The starting design was an 81-residue helical minibinder, set against a DUF4440 domain-containing protein from Burkholderiales.

Target sequence: MAEPLQNVTALPSDLLAAMQARRQALLQMDLERIAPLLDESLRYTHSNGACEDKAGYLAALRRGDYRYHAIDEQPVQAWPLGDGFWTTGEVRMQAIVHGRERHMHNRFLGVWRRTPTGLCLAAYCATPLAAR

Starting binder: GYEEVFADPNLTEDERKKMARVLPLVMKKVKEAGGDPTPFELEDIVYDTMDEMPEDFPPTEDGYEYHVMIMHRAAKAELAQ

Co-folded model of the target and the binder:
Amino acid sequence: MAEPLQNVTALPSDLLAAMQARRQALLQMDLERIAPLLDESLRYTHSNGACEDKAGYLAALRRGDYRYHAIDEQPVQAWPLGDGFWTTGEVRMQAIVHGRERHMHNRFLGVWRRTPTGLCLAAYCATPLAAR
Amino acid sequence: GYEEVFADPNLTEDERKKMARVLPLVMKKVKEAGGDPTPFELEDIVYDTMDEMPEDFPPTEDGYEYHVMIMHRAAKAELAQ
């Protein structure tokens, strides 16, 4: 197994907490905890190009279109964007997607907006990585 | 056509040869399913076909989902011709 890349820039603690909360809520399929972490303007783009808004993404989760068994996000880098952040990194996931077990290794880009209730994911895009 | 898709710089020559052997099997399943799959049905056929060849495309190894993406694009290119 390849060693994860070291992130030489420490992530802000509130961003790290929001990303961890999202991962944990997805692993538990806890929609009540997922929904507040998603911005009302969410655009979630899957690796096949399909794009969902917040309502669509939550509906897909409710239907069971995506069920995550493992999510390991590393490395992760983040940059300020106004009072929020944009992030890049790699994620390895084990999931059932539309009834098929998948073992994914993607590069992602995410945007986190600051709201009165905290950081919310406003945009997400992932694409599969070629083998090393 | 599919040749442009397989020219992807992230594919090795060996991977290109493997994918070229598999694409006809994908297209055979497309024909058996009626020849006019929805995008989801096509993606599903690609997964089915590649899952039958785990020695060539081990589903738990890095790059499997990338190869699925490339195969799906190649199949779309074949259907458009």

All structures and binding effects here were inferred by computation, and none was observed experimentally.

On the binder's helix 3, D44, D48 and D51 formed salt bridges with target R100, Y47 lay against target R100 and R102, and F40 touched target H98. On helix 4, E65 paired with target R102, while Y66 and M69 covered the target's P128–A130 stretch. From the loops, N10 reached target A130 and D62 paired with target R92.

## Design 1: E43M/E65L/Y66A

E43M/E65L/Y66A was predicted to bind far worse than the start, with no reliable placement on the target. Leucine could not keep E65's salt bridge to target R102, and alanine lacked the ring that had covered target P128–A130. Either loss might have mattered, as might replacing E43 near target N48.

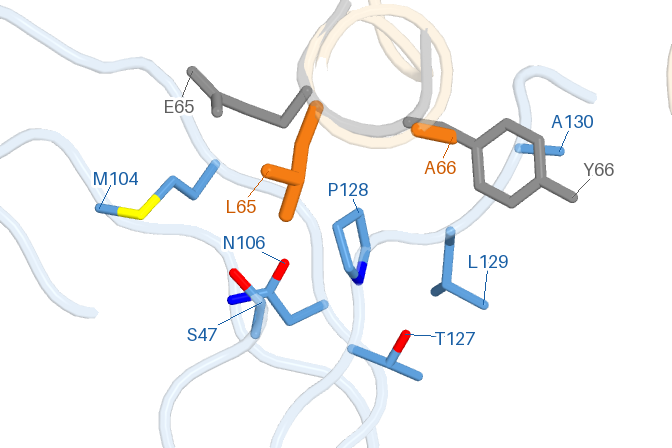
E65L/Y66A overlaid on the earlier pose near target M104 and P128–A130, with old side chains gray, new ones orange and target residues blue. Only one of the repeated predictions is pictured each time, with dashes for its possible hydrogen bonds; the text goes by what most predictions agree on, which may be fewer bonds.

## Design 2: Y47F/D62N/Y66D

Y47F/D62N/Y66D was a much poorer predicted binder. No dependable pose emerged, but the changes removed Y47's hydroxyl near target R102, neutralized the partner of target R92, and put a charge where Y66 had met a largely nonpolar patch.

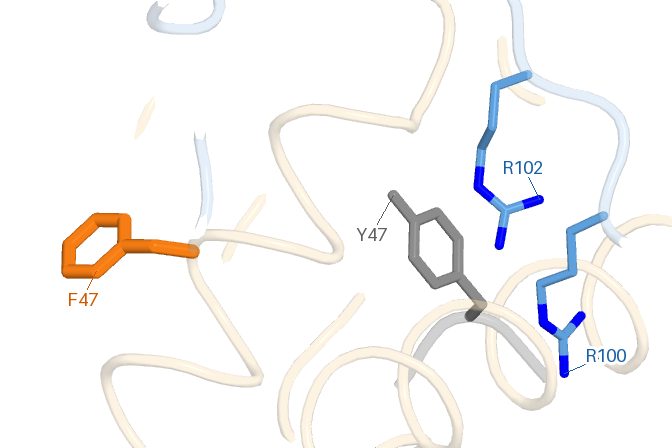
Y47F overlaid on the earlier pose, beside target R100 and R102.

## Design 3: P59E/D62S

P59E/D62S left predicted affinity about the same and was not kept. Position 59 made no lasting contact either way. S62 lost the salt bridge to target R92, suggesting that this pair was dispensable, although new contacts from binder P39 and F40 may have compensated.

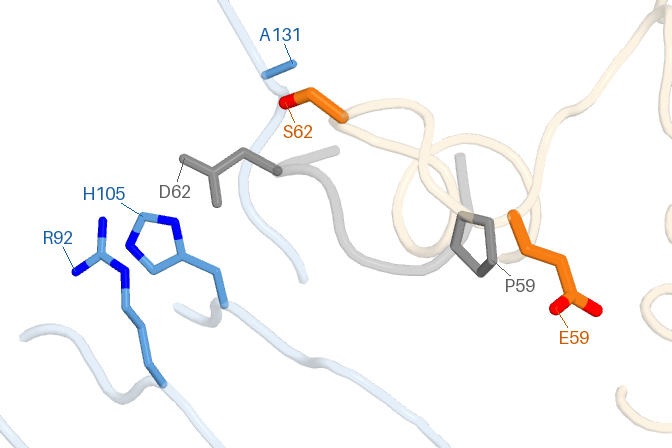
P59E/D62S with target R92, H105 and A131.

## Design 4: F40M/E43A/D62A

F40M/E43A/D62A was computed to be strongly unfavorable, and its binding position was uncertain. The ring against target H98 disappeared along with the acids near target N48 and R92, so no single loss could be blamed.

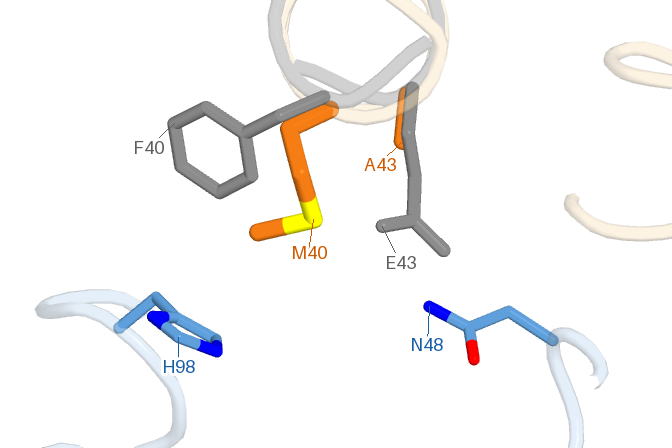
F40M/E43A overlaid on the earlier pose, near target N48 and H98.

## Design 5: D48W/D62M

Predicted affinity was lower with D48W/D62M. The salt bridges to target R100 and R92 both vanished. M62 found target H105, but W48 had no stable partner. Since design 3 had tolerated losing the R92 pair, D48 looked the likelier cost.

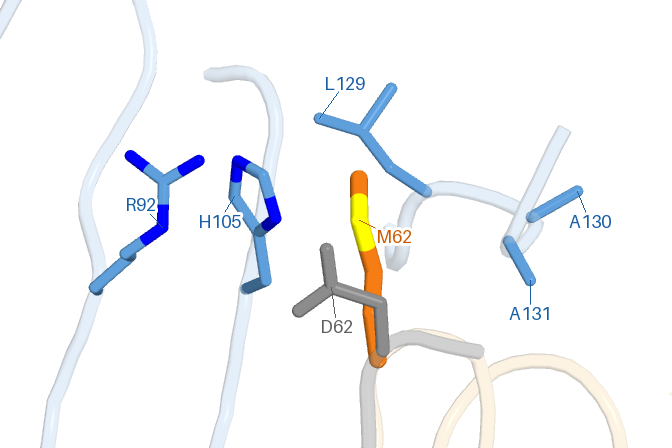
D62M among target R92, H105 and L129–A131.

## Design 6: D48Q/Y66H

D48Q/Y66H was expected to hurt binding. Neutral Q48 only grazed target R100, and the smaller H66 kept target A130 but lost P128 and L129. New packing by binder P39 and F40 apparently did not make up the difference.

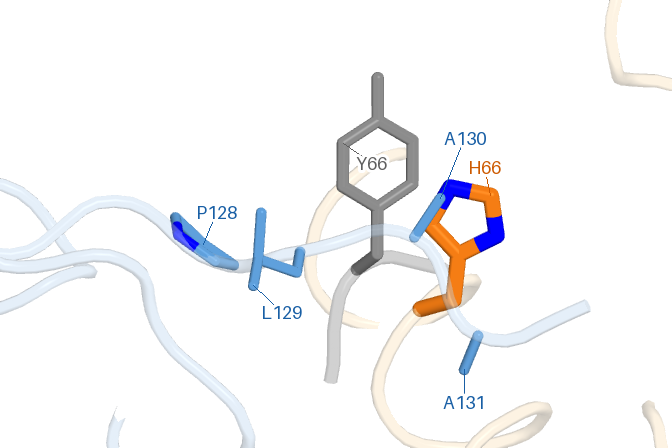
Y66H beside target P128–A131.

## Design 7: P39L/F40N/T60E

P39L/F40N/T60E was a better predicted binder than the start and became the working design. N40 stayed against target H98, as phenylalanine had, and its amide added a hydrogen bond to target N48. L39 brushed target N48–A50, where proline had made no consistent contact, while position 60 remained unengaged. The hydrogen bond was a plausible contributor, though it was never tested alone.

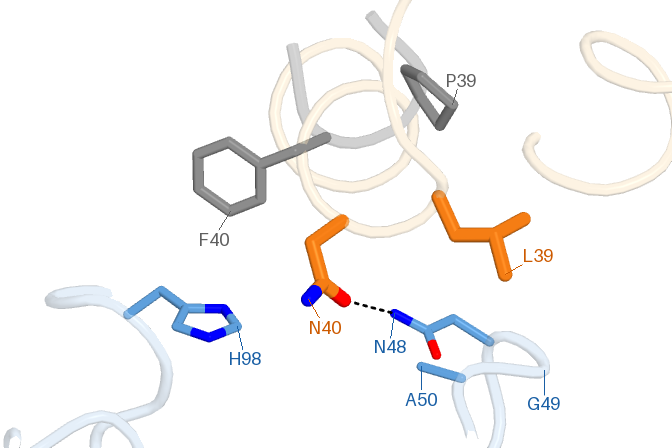
P39L/F40N with target N48–A50 and H98.

## Design 8: V5L/P59L/E65N/E78K

Predicted affinity was higher with V5L/P59L/E65N/E78K, and all four changes were carried forward. L59 reached target H103, which proline had not. N65 gave up the salt bridge to target R102, stayed against M104, and hydrogen-bonded to N106 and the backbone of H105. A short amide, able to donate and accept hydrogen bonds, may have suited this strand better than an acid.

Binder L5 and K78 stayed off the interface. Elsewhere, D44 gained a hydrogen bond to target H98, while Y47 and D51 lost contact with target R100.

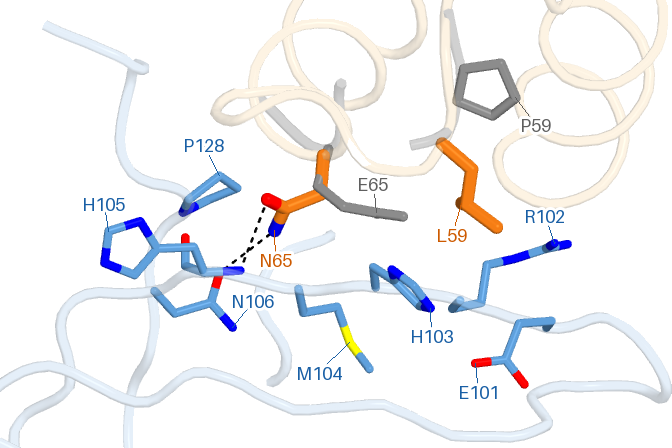
P59L/E65N along target E101–N106.

## Design 9: N10V/N40E/Y47M/H72T

N10V/N40E/Y47M/H72T was predicted to bind worse than the new working design. V10 still touched target A130, and M47 lay against target R100 and R102. However, E40 rested on target H98 without the hydrogen bond to N48, T72 lost a light touch on that same asparagine, and binder D44 let go of target H98. The thinner polar network may have explained the decline.

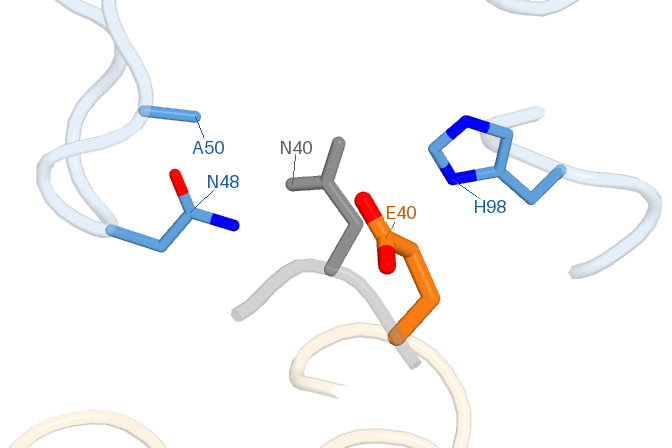
N40E near target N48, A50 and H98.

## Design 10: D51E/G63L

D51E/G63L was computed to be unfavorable. The longer E51 reached target R100 for a salt bridge, and L63 pressed against target A130–R132, at a loop that glycine had only skimmed. Meanwhile, binder D44, D48 and L59 lost their packing against target H98, R100 and H103, respectively. The new contacts seemingly came at the expense of more useful ones.

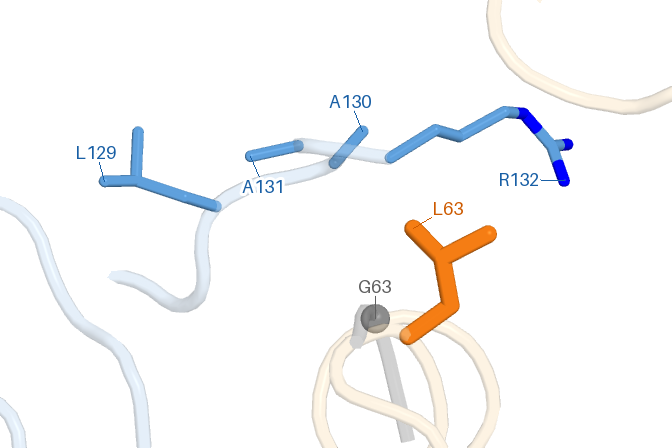
G63L beside target L129–R132.

## Design 11: Y47W/D48R/G63Y

Y47W/D48R/G63Y made a poorer predicted binder. W47 kept the contact with target R102, and Y63 spread over target H105 and L129–A131. R48, however, put a positive charge beside target R100, probably turning attraction into repulsion. As with the previous bulky residue at position 63, binder L59 lost target H103.

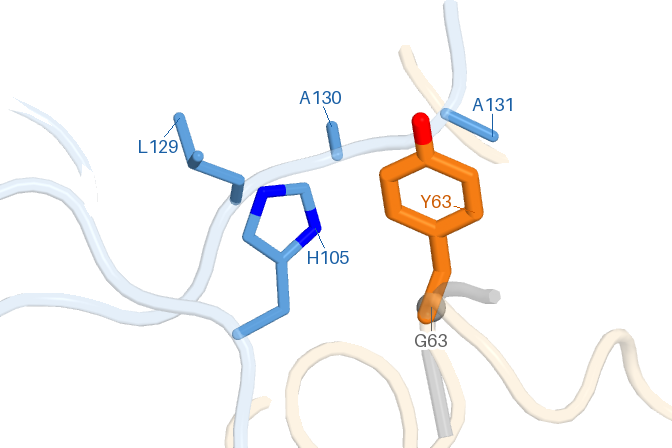
G63Y with target H105 and L129–A131.

## Design 12: L39W/Y47H/L59I/N65R

Predicted affinity was far lower for L39W/Y47H/L59I/N65R, which gave no trustworthy pose. Arginine may have been too long for N65's place against target M104–N106, and tryptophan too bulky for L39's against target G49 and A50. The partners of target R102 and H103 changed too, leaving the cause open.

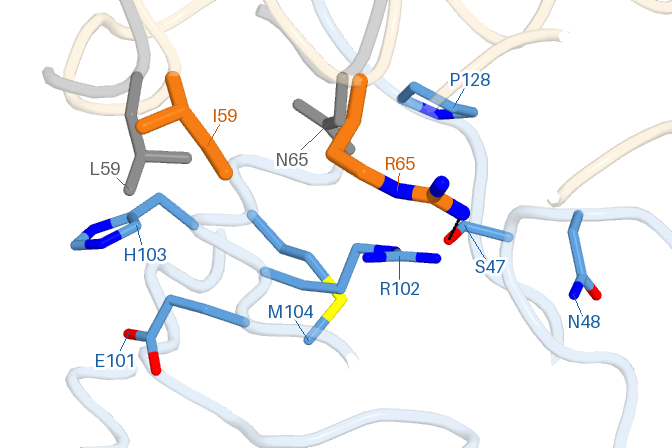
L59I/N65R near target E101–M104 and P128.

## Design 13: E43A/L59F/Y66F

E43A/L59F/Y66F was expected to hurt badly, and the binder could not be placed with confidence. Alanine removed the side chain that by now hydrogen-bonded to target N48. The other changes added bulk by target H103 and deleted a hydroxyl by target P128–A130. Y66F looked mild, but this combination could not show whether it was.

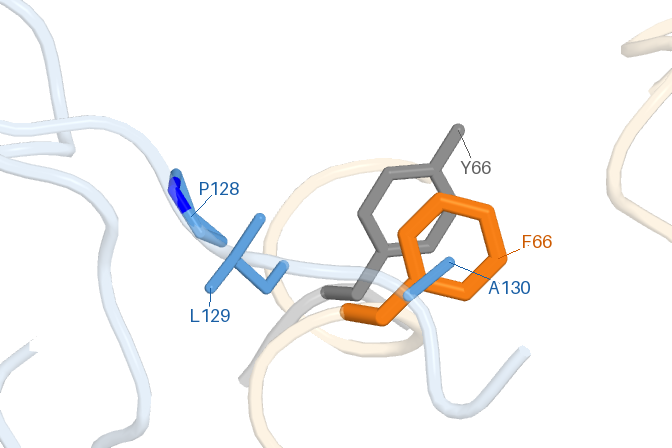
Y66F overlaid on the earlier pose, against target P128–A130.

## Design 14: L25E/A77K

L25E/A77K was computed to be roughly neutral and was not adopted. Neither position 25 on helix 2 nor position 77 on helix 4 engaged the target before or after, consistent with the new charges having little effect.

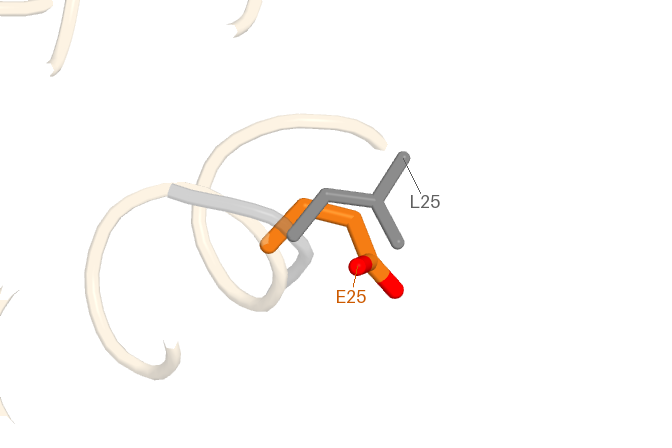
L25E, with no target residue close enough to show.

## Design 15: D44V/D48M/N65Q/Y66I

D44V/D48M/N65Q/Y66I was predicted to bind much worse, with no clear bound arrangement. Nonpolar side chains replaced the acids that had bonded to target H98 and R100, probably a poor match for those polar partners. The amide facing target H105 and N106 also grew longer, and the ring over target P128–A130 was gone.

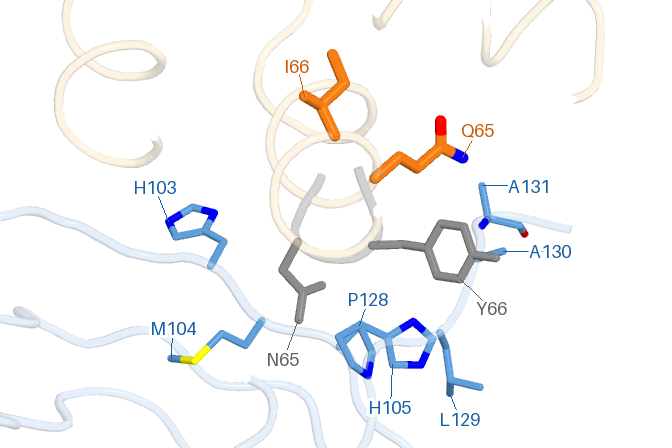
N65Q/Y66I overlaid on the earlier pose, near target H103–H105 and P128–A131.

## Design 16: E43D/Y47E/D51E/M69A

E43D/Y47E/D51E/M69A was a far poorer predicted binder whose pose remained unresolved. An extra acid near the target's arginines might have seemed attractive, but it cost the ring lying against target R102. Shorter side chains at binder positions 43 and 69 may also have fallen short of target N48 and P128.

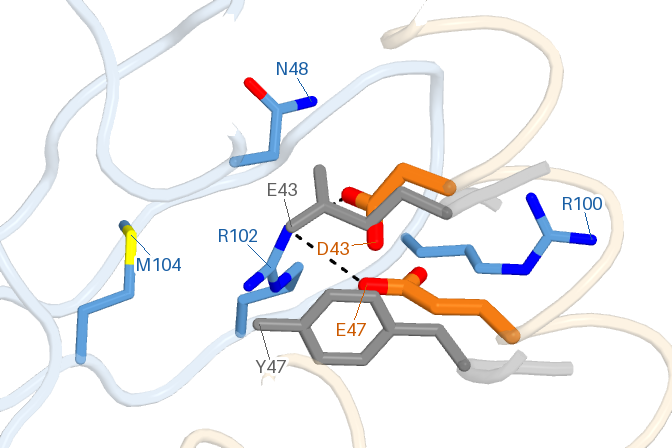
E43D/Y47E with target N48, R100, R102 and M104.

## Design 17: Y47F/D51E/E60Q/H72N

Y47F/D51E/E60Q/H72N was computed to be highly unfavorable. F47 lay against target R100 and R102, and E51 paired with R100, but the binder shifted. Q60 and N72 lost faint contacts with target H103 and N48, while N10 left target A130 and D44 left target H98. The contacts did not reveal which change caused the move.

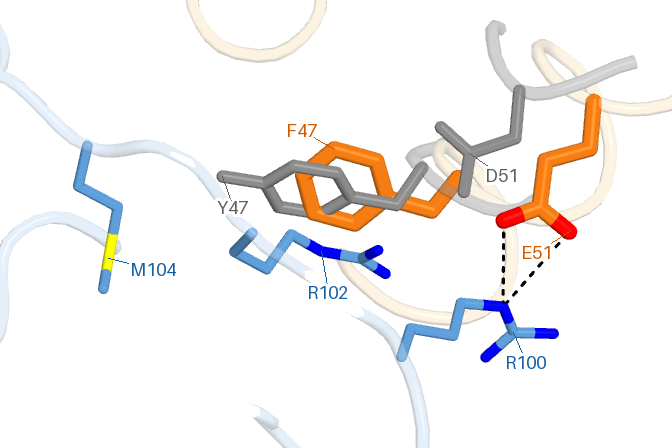
Y47F/D51E beside target R100, R102 and M104.

## Design 18: V22L/L23F

V22L/L23F was predicted to bind better, and both changes were kept. Neither helix 2 position held a target contact before or after, but binder D48 gained a salt bridge to target R102. The larger hydrophobic side chains may have adjusted the binder's internal packing, though the contacts alone did not establish that.

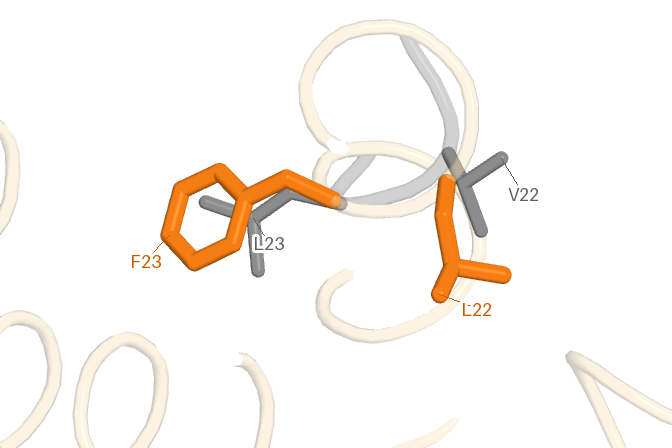
V22L/L23F, with no target residue near enough to appear.

## The final design

Design 18 was the best overall and a far better predicted binder than the start. It carried V5L/V22L/L23F/P39L/F40N/P59L/T60E/E65N/E78K.

Final binder: GYEELFADPNLTEDERKKMARLFPLVMKKVKEAGGDPTLNELEDIVYDTMDEMPEDFPLEEDGYNYHVMIMHRAAKAKLAQ

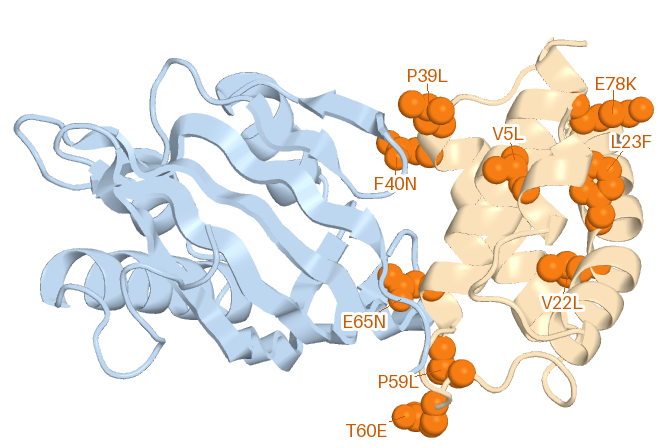
The final complex, with the target pale blue, the binder pale orange and side chains that differ from the start as orange spheres.

## What this target wants

Along binder helix 3, the predictions favored leucine at 39 against target G49 and A50, followed by hydrogen-bonding side chains: N40 and E43 for target N48, and D44 for target H98. The target's R100 and R102 were met by acids at 48 and 51 and a tyrosine at 47.

Further along, they favored leucine at 59 against target E101 and H103, and a short amide at 65 for target H105 and N106. Binder Y66 and M69 supplied aromatic and nonpolar cover around target P128. The salt bridge from binder D62 to target R92 appeared more negotiable.

The predictions argued against removing or reversing the charge at binder position 48, adding bulk at 63, lengthening D51, or replacing Y47 or Y66, although each was tried only alongside other changes. Extra contacts were not enough when established ones were lost, and positions away from the interface, such as 22 and 23, were also worth varying.